Fitting a minibinder to a magnesium chelatase-related domain

An arginine on one of the target's helices did double duty at this site, giving hydrogen bonds to the backbone of a binder loop while binder side chains rested against it. The target was the C-terminal domain-containing protein of the Mg chelatase-related family from Actinobacteria bacterium BACL15 MAG-120619-bin91, and the binder had 89 residues. All structures and binding outcomes described here were computed, not measured.

Target sequence: MDRIDLRVQVEPVGRVDMARNELGESSQVIRERVIAARQVAEKRFAGMGWSLNSQIPARALRSTFQPERGAMNFLHDELDREHITARGLHKIIRTSWSFADLHGHSVPTMQDVQDAHAMRGKVEA

Starting design: PRYWLVIRLRGVDIDAQRLHDAAAERFPEVLNVMEEDPDELTLLALVDEPSVPAARRLAADIVDGLIRRFGLPGLPPSDIEIFVIRASS

A model of the two together, with the target as the first chain:
């Protein structure tokens, strides 16, 4: 669906909070899950000098904060086949940590990595 | 349905941590802020909206709030990209 909405500067009309609609239980449940995911990441990085998954140092992405082994092997294969660059691989791992946090995984799984890989492909295409 | 909002801002010189904190305070749906390049930040949010136009409007509201908070007047349309991606579950 990335082809639908490549819009363009937004002209503010009113306060965002007042315009936002609380769309029932489903919207609130999603919001609560995202808040919890952010808290997991914040706690994980306490004392390390950064607090976001996007800030994980590059070398740590291949050691302390690497995804599960199968997922890491998948990414190495993609890199070797030149389907992604080393920079792309780092960004995919960082994004997969946010998916893992959202799904309650202690490290990114193959599915978390595959979802992150697919999302970046849609944004960069 | 659930949507991923990927909001790319180019030409902004804002610390990613500060942008994340400000965005998440007003918009709990923001999951992450990524620094793609020194002048390019990408926000990732997960939302549950009835349609693509509704999801896009929420993304636009997030951008508007950030522009006001950080004094980013006059960003050209090409420096703001909003992607609405159907979340698969």
């Amino acid at each position: 669906m990335d082809r639908i909405d490549l819009r363009v500067q937004v002209e503010p009309v009113g306060r965002v909070d007042m315009a936002r609609n609380e769309l029932g239980e489903s919207s609130q449940v999603i919001r609560e899950r995202v808040i919890a995911a952010r808290q997991v990441a914040e706690k994980r990085f306490a004392g390390m000098g950064w607090s976001l998954n996007s800030q994980i140092p590059a070398r740590a992405l291949r050691s302390t904060f690497q995804p599960e082994r199968g997922a890491m092997n998948f990414l190495h294969d993609e890199l070797d086949r030149e389907h992604i660059t080393a920079r792309g691989l780092h960004k995919i791992i960082r994004t997969s940590w946010s998916f893992a946090d959202l799904h309650g995984h202690s490290v990114p799984t193959m599915q978390d990595v595959q979802d992150a890989h697919a999302m970046r492909g849609k944004v960069e295409a | 349905p659930r949507y991923w909002l990927v909001i790319r801002l180019r030409g902004v010189d804002i610390d990613a941590q500060r942008l994340h904190d400000a965005a998440a305070e007003r918009f709990p749906e923001v999951l992450n802020v990524m620094e793609e390049d020194p002048d390019e930040l990408t926000l990732l949010a997960l939302v549950d909206e009835p349609s693509v136009p509704a999801a896009r409007r929420l993304a636009a509201d997030i951008v508007d709030g950030l522009i006001r908070r950080f004094g980013l007047p006059g960003l050209p349309p090409s420096d703001i990209e909003i992607f609405v991606i159907r979340a698969s579950s």

That arginine was the target's Arg38. The site also offered a hydrophobic surface formed by Ile30, Val34, Phe99, Leu102 and Met119, a polar stretch around Ser54, and a basic cluster of Arg87, Lys91 and Arg120. Each candidate was made from the best design so far and compared with it. In what follows, edited residues belong to the binder and the partners they touch belong to the target.

The first candidate had aspartate in place of Asn32, a second-strand residue that hydrogen-bonded to Ser98. It was predicted to bind better and became the best design so far. The pose shifted, and Asp32 hydrogen-bonded to both the side chain and the backbone of Ser54. A carboxylate is a strong acceptor, which probably suited these neighboring donors.

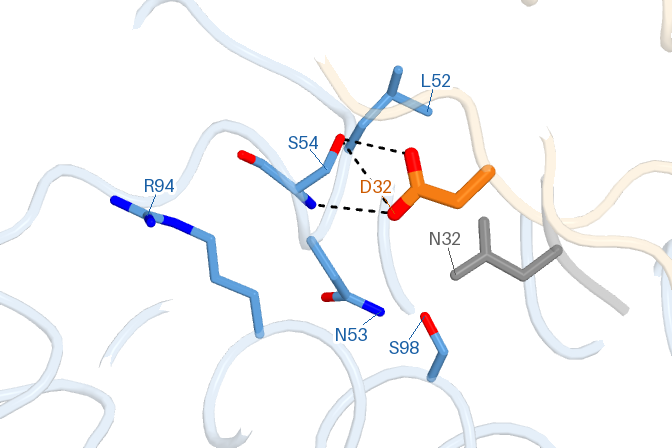
Aspartate (orange) in place of Asn32 (gray), with the target's Ser54, Arg94 and Ser98 in blue. Each close-up shows one of several predicted models, with close polar atoms joined by dashes; the text follows the consensus of the predictions, so the two can differ.

Lysine was tried in place of Glu29, a loop residue that formed a salt bridge with Arg31. Predicted affinity fell, and the edit was dropped. Lys29 found a hydrogen bond to Ser27 but still lay against Arg31, so repulsion between the positive charges was the likely cost.

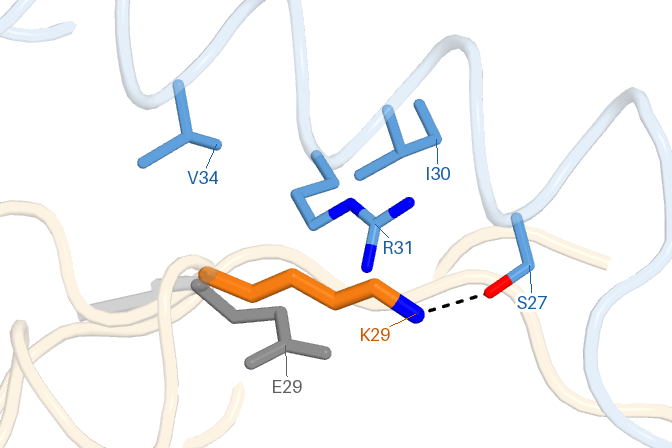
Lysine in place of Glu29, near the target's Ser27 and Arg31.

One candidate combined valine in place of Gln17 with lysine in place of Pro50. Gln17, on the first helix, hydrogen-bonded to Ser51 and touched Leu52, while Pro50 had no steady partner. Predicted affinity was essentially unchanged, and neither edit was kept. The pose moved, Val17 only grazed the target and Lys50 stayed free, suggesting that the glutamine's bond was dispensable.

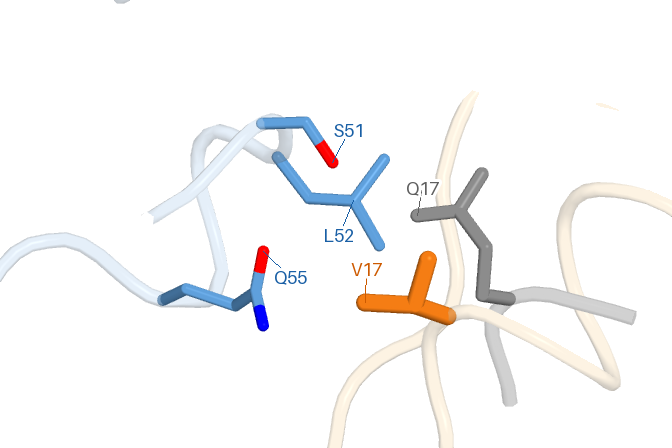
Valine in place of Gln17, near the target's Ser51, Leu52 and Gln55.

Alanine was put in place of Arg86, a fourth-strand residue with no lasting target contact. The calculation showed no preference, so arginine stayed. Ala86 made a backbone hydrogen bond to Val13, apparently of little net value.

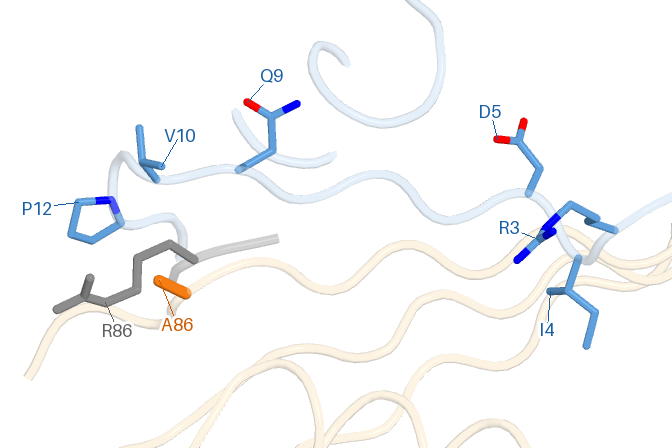
Alanine in place of Arg86, with the target's Gln9, Val10 and Pro12.

Next came phenylalanine in place of His20, which touched Leu52 from the first helix, and histidine in place of Phe83, which touched Val123 from the fourth strand. The pair was favored by the calculation and carried forward. Phe20 lay against both Arg38 and Leu52, and His83 reached Arg7 as well as Val123. A phenyl ring suits a pocket between leucine and arginine, but neither edit was tested alone, so the credit could not be assigned.

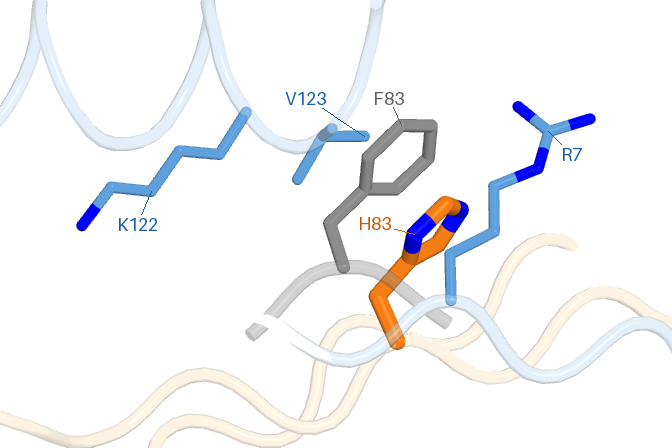
Histidine in place of Phe83, near the target's Arg7, Lys122 and Val123.

Another candidate had phenylalanine in place of Met34, lysine in place of Arg56 and methionine in place of Arg86. The old residues touched Ser54, Leu6 and the backbone of Gln9, respectively. Predicted affinity held level, and the set was left behind. Phe34 extended to Arg94 and Thr95, Lys56 stayed on Leu6, and Met86 added a backbone bond to Val13. The binder's Gln17 lost its bond to Ser51, so gains and losses may have cancelled.

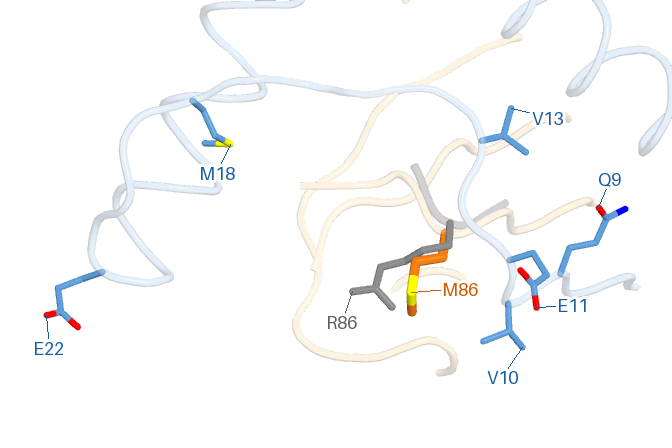
Methionine in place of Arg86, with the target's Gln9 and Val13.

Glutamate in place of Asp37 was then combined with aspartate in place of Pro77 and glutamine in place of Glu81. Asp37 paired with Arg87, Pro77 touched Arg3, and Glu81 paired with Arg7 while sitting near the like-charged Asp5. The candidate was predicted to bind about as well and was not adopted. Glu37 bridged to both Arg87 and Lys91, while the other new residues only brushed the target. Neutralizing position 81 removed an attraction and a repulsion together, perhaps an even trade.

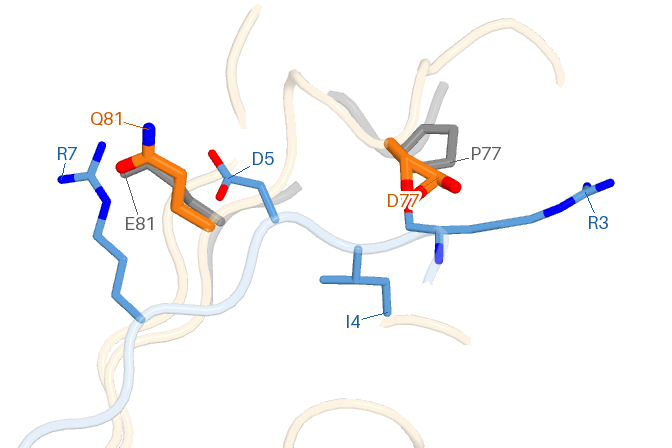
Aspartate in place of Pro77 and glutamine in place of Glu81, near the target's Arg3, Asp5 and Arg7.

A further candidate carried proline in place of Asp32, leucine in place of Val33 and glutamate in place of Asp48. Asp32 and the backbone of Val33 hydrogen-bonded to Ser54, while Asp48, on the third strand, lay against Ser26, Ser27 and Ile30. Predicted affinity was far lower, and the candidate was rejected. In a shifted pose, Pro32 touched Arg38, Leu33 hardly reached Ser54, and Glu48 kept only Ser26. The lost hydrogen bonds to Ser54 were the likeliest cause, since proline has no polar side chain and fits strands poorly, though no edit was isolated.

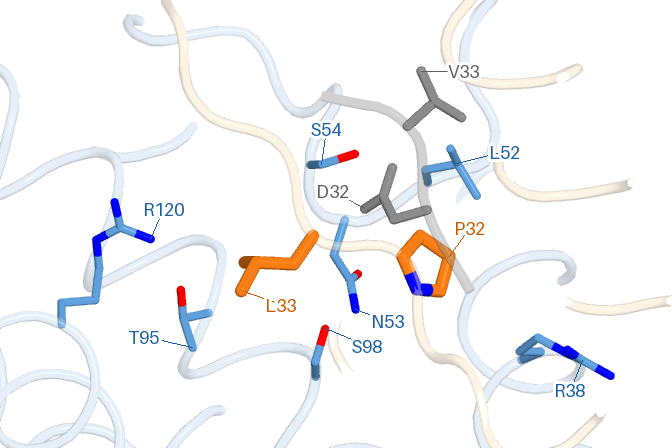
Proline in place of Asp32 and leucine in place of Val33, with the target's Arg38 and Ser54.

Aspartate in place of His83, which touched Arg7 and Val123, was paired with serine in place of Arg86, whose backbone bonded to Gln9. The calculation scarcely distinguished the result from the best design so far, which stood. Asp83 added a salt bridge to Arg7 and Ser86 a backbone bond to Val13, again suggesting that extra polar contacts along this strand brought little.

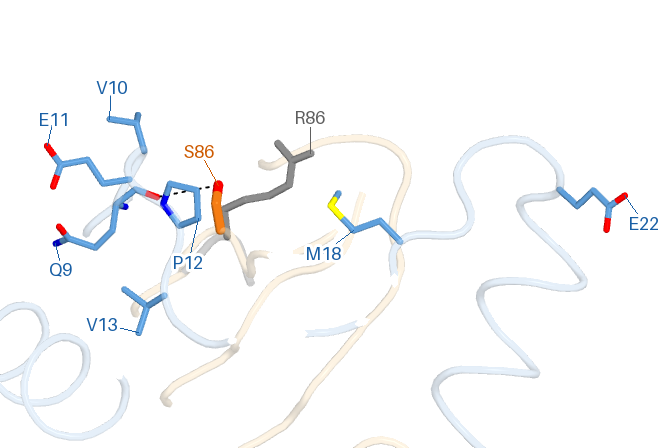
Serine in place of Arg86, with the target's Gln9 and Val13.

Glutamine was tried in place of Glu29, the partner of Arg31, along with isoleucine in place of Val52, which touched Val8 and Val10 from the second helix. Predicted affinity stayed about the same, and both were set aside. Gln29 still lay against Arg31 without a salt bridge, and Ile52 made only glancing contact. The earlier lysine therefore probably suffered more from its own charge than from the missing bridge.

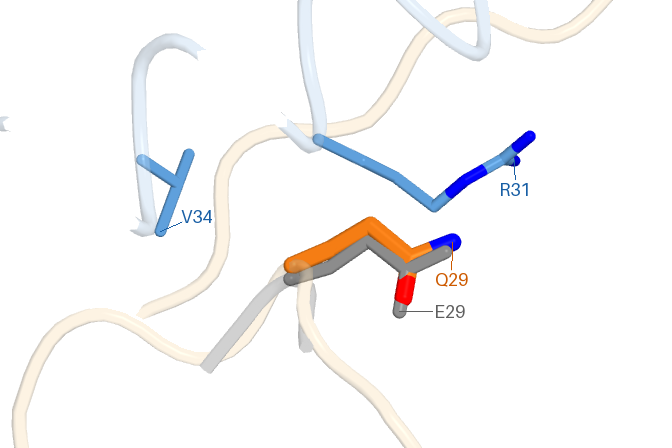
Glutamine in place of Glu29, beside the target's Arg31 and Val34.

Serine was placed alone in place of Glu81, which sat between the attraction of Arg7 and the repulsion of Asp5. This was neither a better nor a poorer predicted binder, and glutamate remained. The pose shifted and Ser81 had no steady partner, consistent with the old interactions roughly offsetting each other.

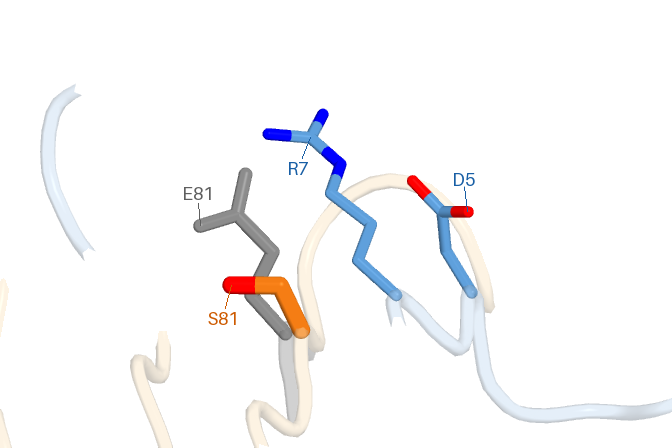
Serine in place of Glu81, near the target's Asp5 and Arg7.

The next candidate had tyrosine in place of Trp4, phenylalanine in place of Leu46 and glutamate in place of Asp48. Trp4, on the first strand, covered Phe99, Leu102 and Met119. On the third strand, Leu46 met Ile30, Val34 and Leu102, and Asp48 met Ser26, Ser27 and Ile30. Predicted affinity rose, and this became the best design so far. In an adjusted pose, Tyr4 kept the tryptophan's partners, Phe46 added Arg33, and Glu48 gained a hydrogen bond from its backbone to Ser27. A smaller ring at one position and a larger side chain at another may have fitted the hydrophobic surface better, although the edits were not separated. Glu48 had also appeared in the proline candidate, so it was unlikely to explain that loss alone.

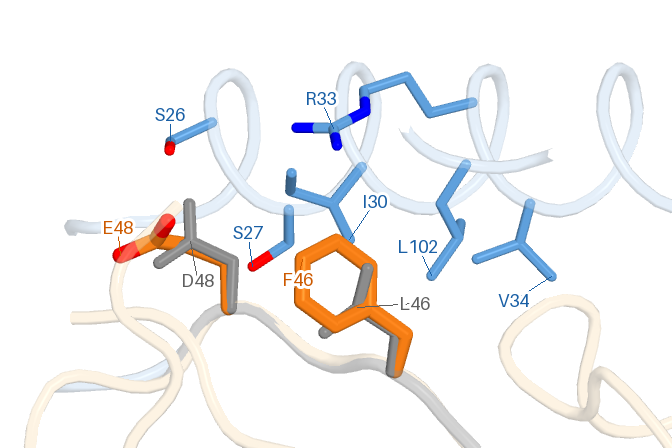
Glutamate in place of Asp48 and phenylalanine in place of Leu46, with the old binder laid onto the new pose beside the target's Ser27, Ile30, Arg33 and Leu102.

Glutamate in place of Asp37, which now bridged to Arg87 and Lys91, was joined by glycine in place of Ala59, a second-helix residue without a steady partner. Predicted affinity hardly moved, and neither was retained. Glu37 held Arg87 but not Lys91, and Gly59 stayed out of contact. The bridge to Arg87 may have been enough.

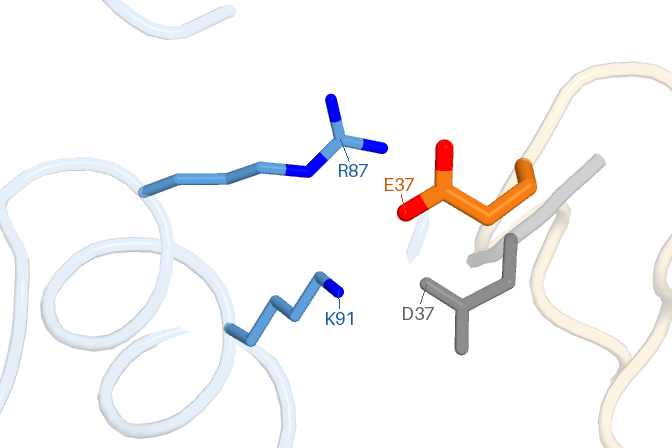
Glutamate in place of Asp37, with the target's Arg87 and Lys91.

Valine was tried in place of Ala16, on the first helix and without regular target contact. The calculation rated the designs alike, so alanine stayed. Val16 skimmed Leu52 and Gln55 in a shifted pose, while the binder's Gln17 lost a hydrogen bond to Gln55, possibly offsetting any gain.

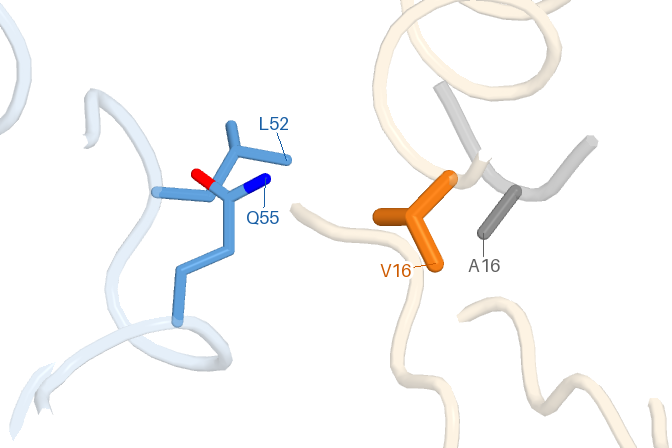
Valine in place of Ala16, near the target's Leu52 and Gln55.

Tyrosine in place of Val30 came with methionine in place of Arg57. The loop backbone at Val30 hydrogen-bonded to Arg38, and Arg57, on the second helix, lightly touched Glu11 and Val16. The candidate was a poorer predicted binder and was discarded. The pose changed, yet Tyr30 kept the backbone bond, and Met57 merely lost faint contacts. The contacts did not clearly explain the decline.

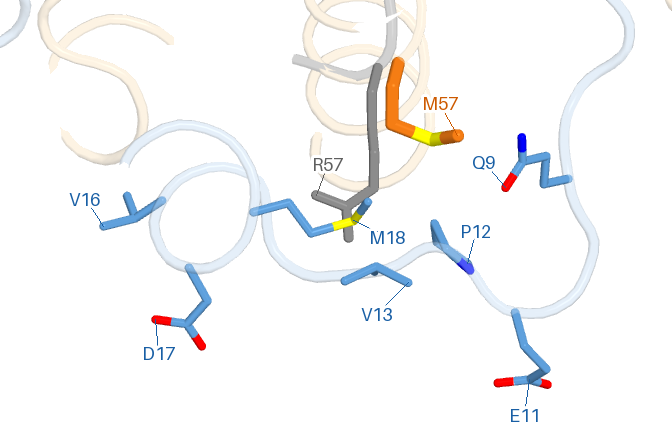
Methionine in place of Arg57, with the target's Glu11 and Val16.

Glutamate was also tested by itself in place of Asp37, the partner of Arg87 and Lys91. Predicted affinity was about equal, and aspartate was kept. Glu37 preserved both salt bridges despite a shift in pose, suggesting that these long, flexible partners could accommodate either acid.

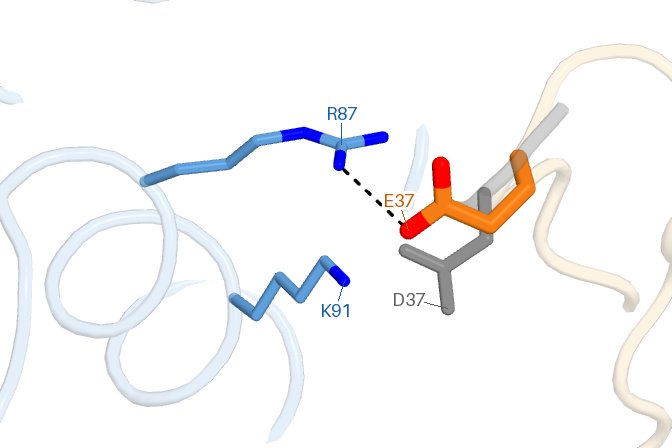
Glutamate in place of Asp37, with the old binder laid onto the new pose beside the target's Arg87 and Lys91.

Isoleucine went in place of Leu5, a first-strand residue with no consistent target contact. The calculation was indifferent, and leucine stayed. Ile5 also remained clear of the target, so this conservative exchange probably had little to act on.

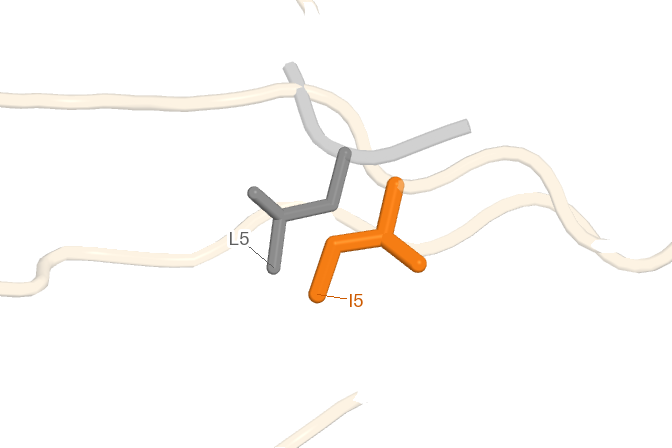
Isoleucine in place of Leu5, with no target residue close enough to draw.

Glutamate was tried in place of Val52, which by now had no steady partner. It was predicted to bind much as before and was not carried forward. Although the pose shifted, Glu52 found no partner either, so its charge was presumably left to the solvent.

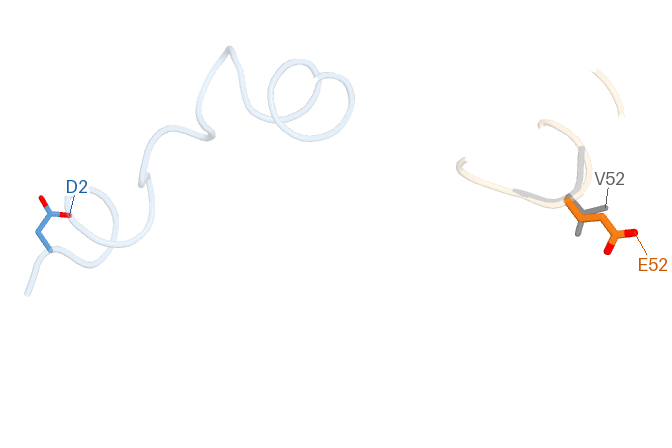
Glutamate in place of Val52, with the target's Asp2.

Proline in place of Glu36 was combined with asparagine in place of Asp64. Glu36, in a loop, bonded through its backbone to Arg87, lay against Lys91 and formed a salt bridge with Arg120, while Asp64 had no steady contact. The pair was disfavored by the calculation and dropped. Pro36 retained only the backbone bond, and Asn64 stayed apart from the target. Losing an acid at the basic cluster was the probable cause, though loop stiffening or the second edit could have contributed.

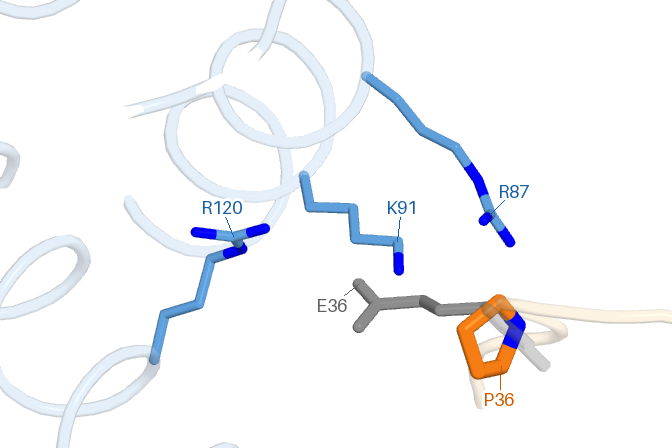
Proline in place of Glu36, with the target's Arg87, Lys91 and Arg120.

The best design overall carried Tyr4, Phe20, Asp32, Phe46, Glu48 and His83. Its predicted affinity was far higher than that of the starting design, and its interface was modelled with confidence.

Final design: PRYYLVIRLRGVDIDAQRLFDAAAERFPEVLDVMEEDPDELTLLAFVEEPSVPAARRLAADIVDGLIRRFGLPGLPPSDIEIHVIRASS

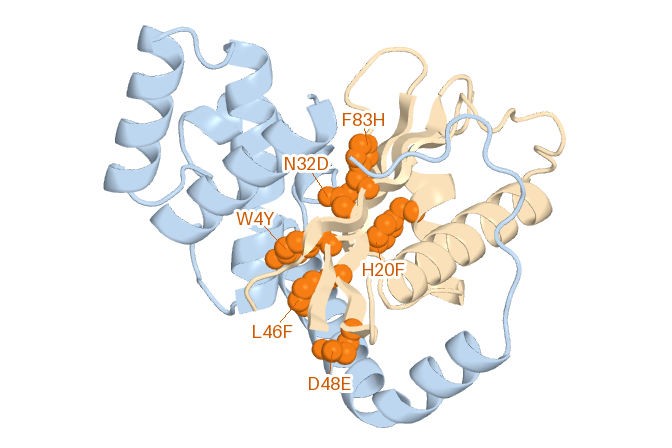
The final complex, with the target in pale blue, the binder in pale orange and the side chains that differ from the start as orange spheres.

For this target, the predictions favor a binder that engages Ser54 with aspartate at position 32 and the backbone at position 33, and offers Arg38 the loop backbone at positions 28 and 30. They favor aromatic side chains at positions 4 and 46 over the hydrophobic surface around Leu102, and at position 20 against Arg38 and Leu52, although these were only tested alongside other edits. Acids at positions 36 and 37 suit the basic cluster, with either length tolerated at 37. Position 29 appears to accept an acid or a neutral amide, while positions 81, 83 and 86 are permissive. The predictions argue against a positive charge facing Arg31 and, from combined edits, against proline at positions 32 or 36 and the pairing of tyrosine at 30 with methionine at 57.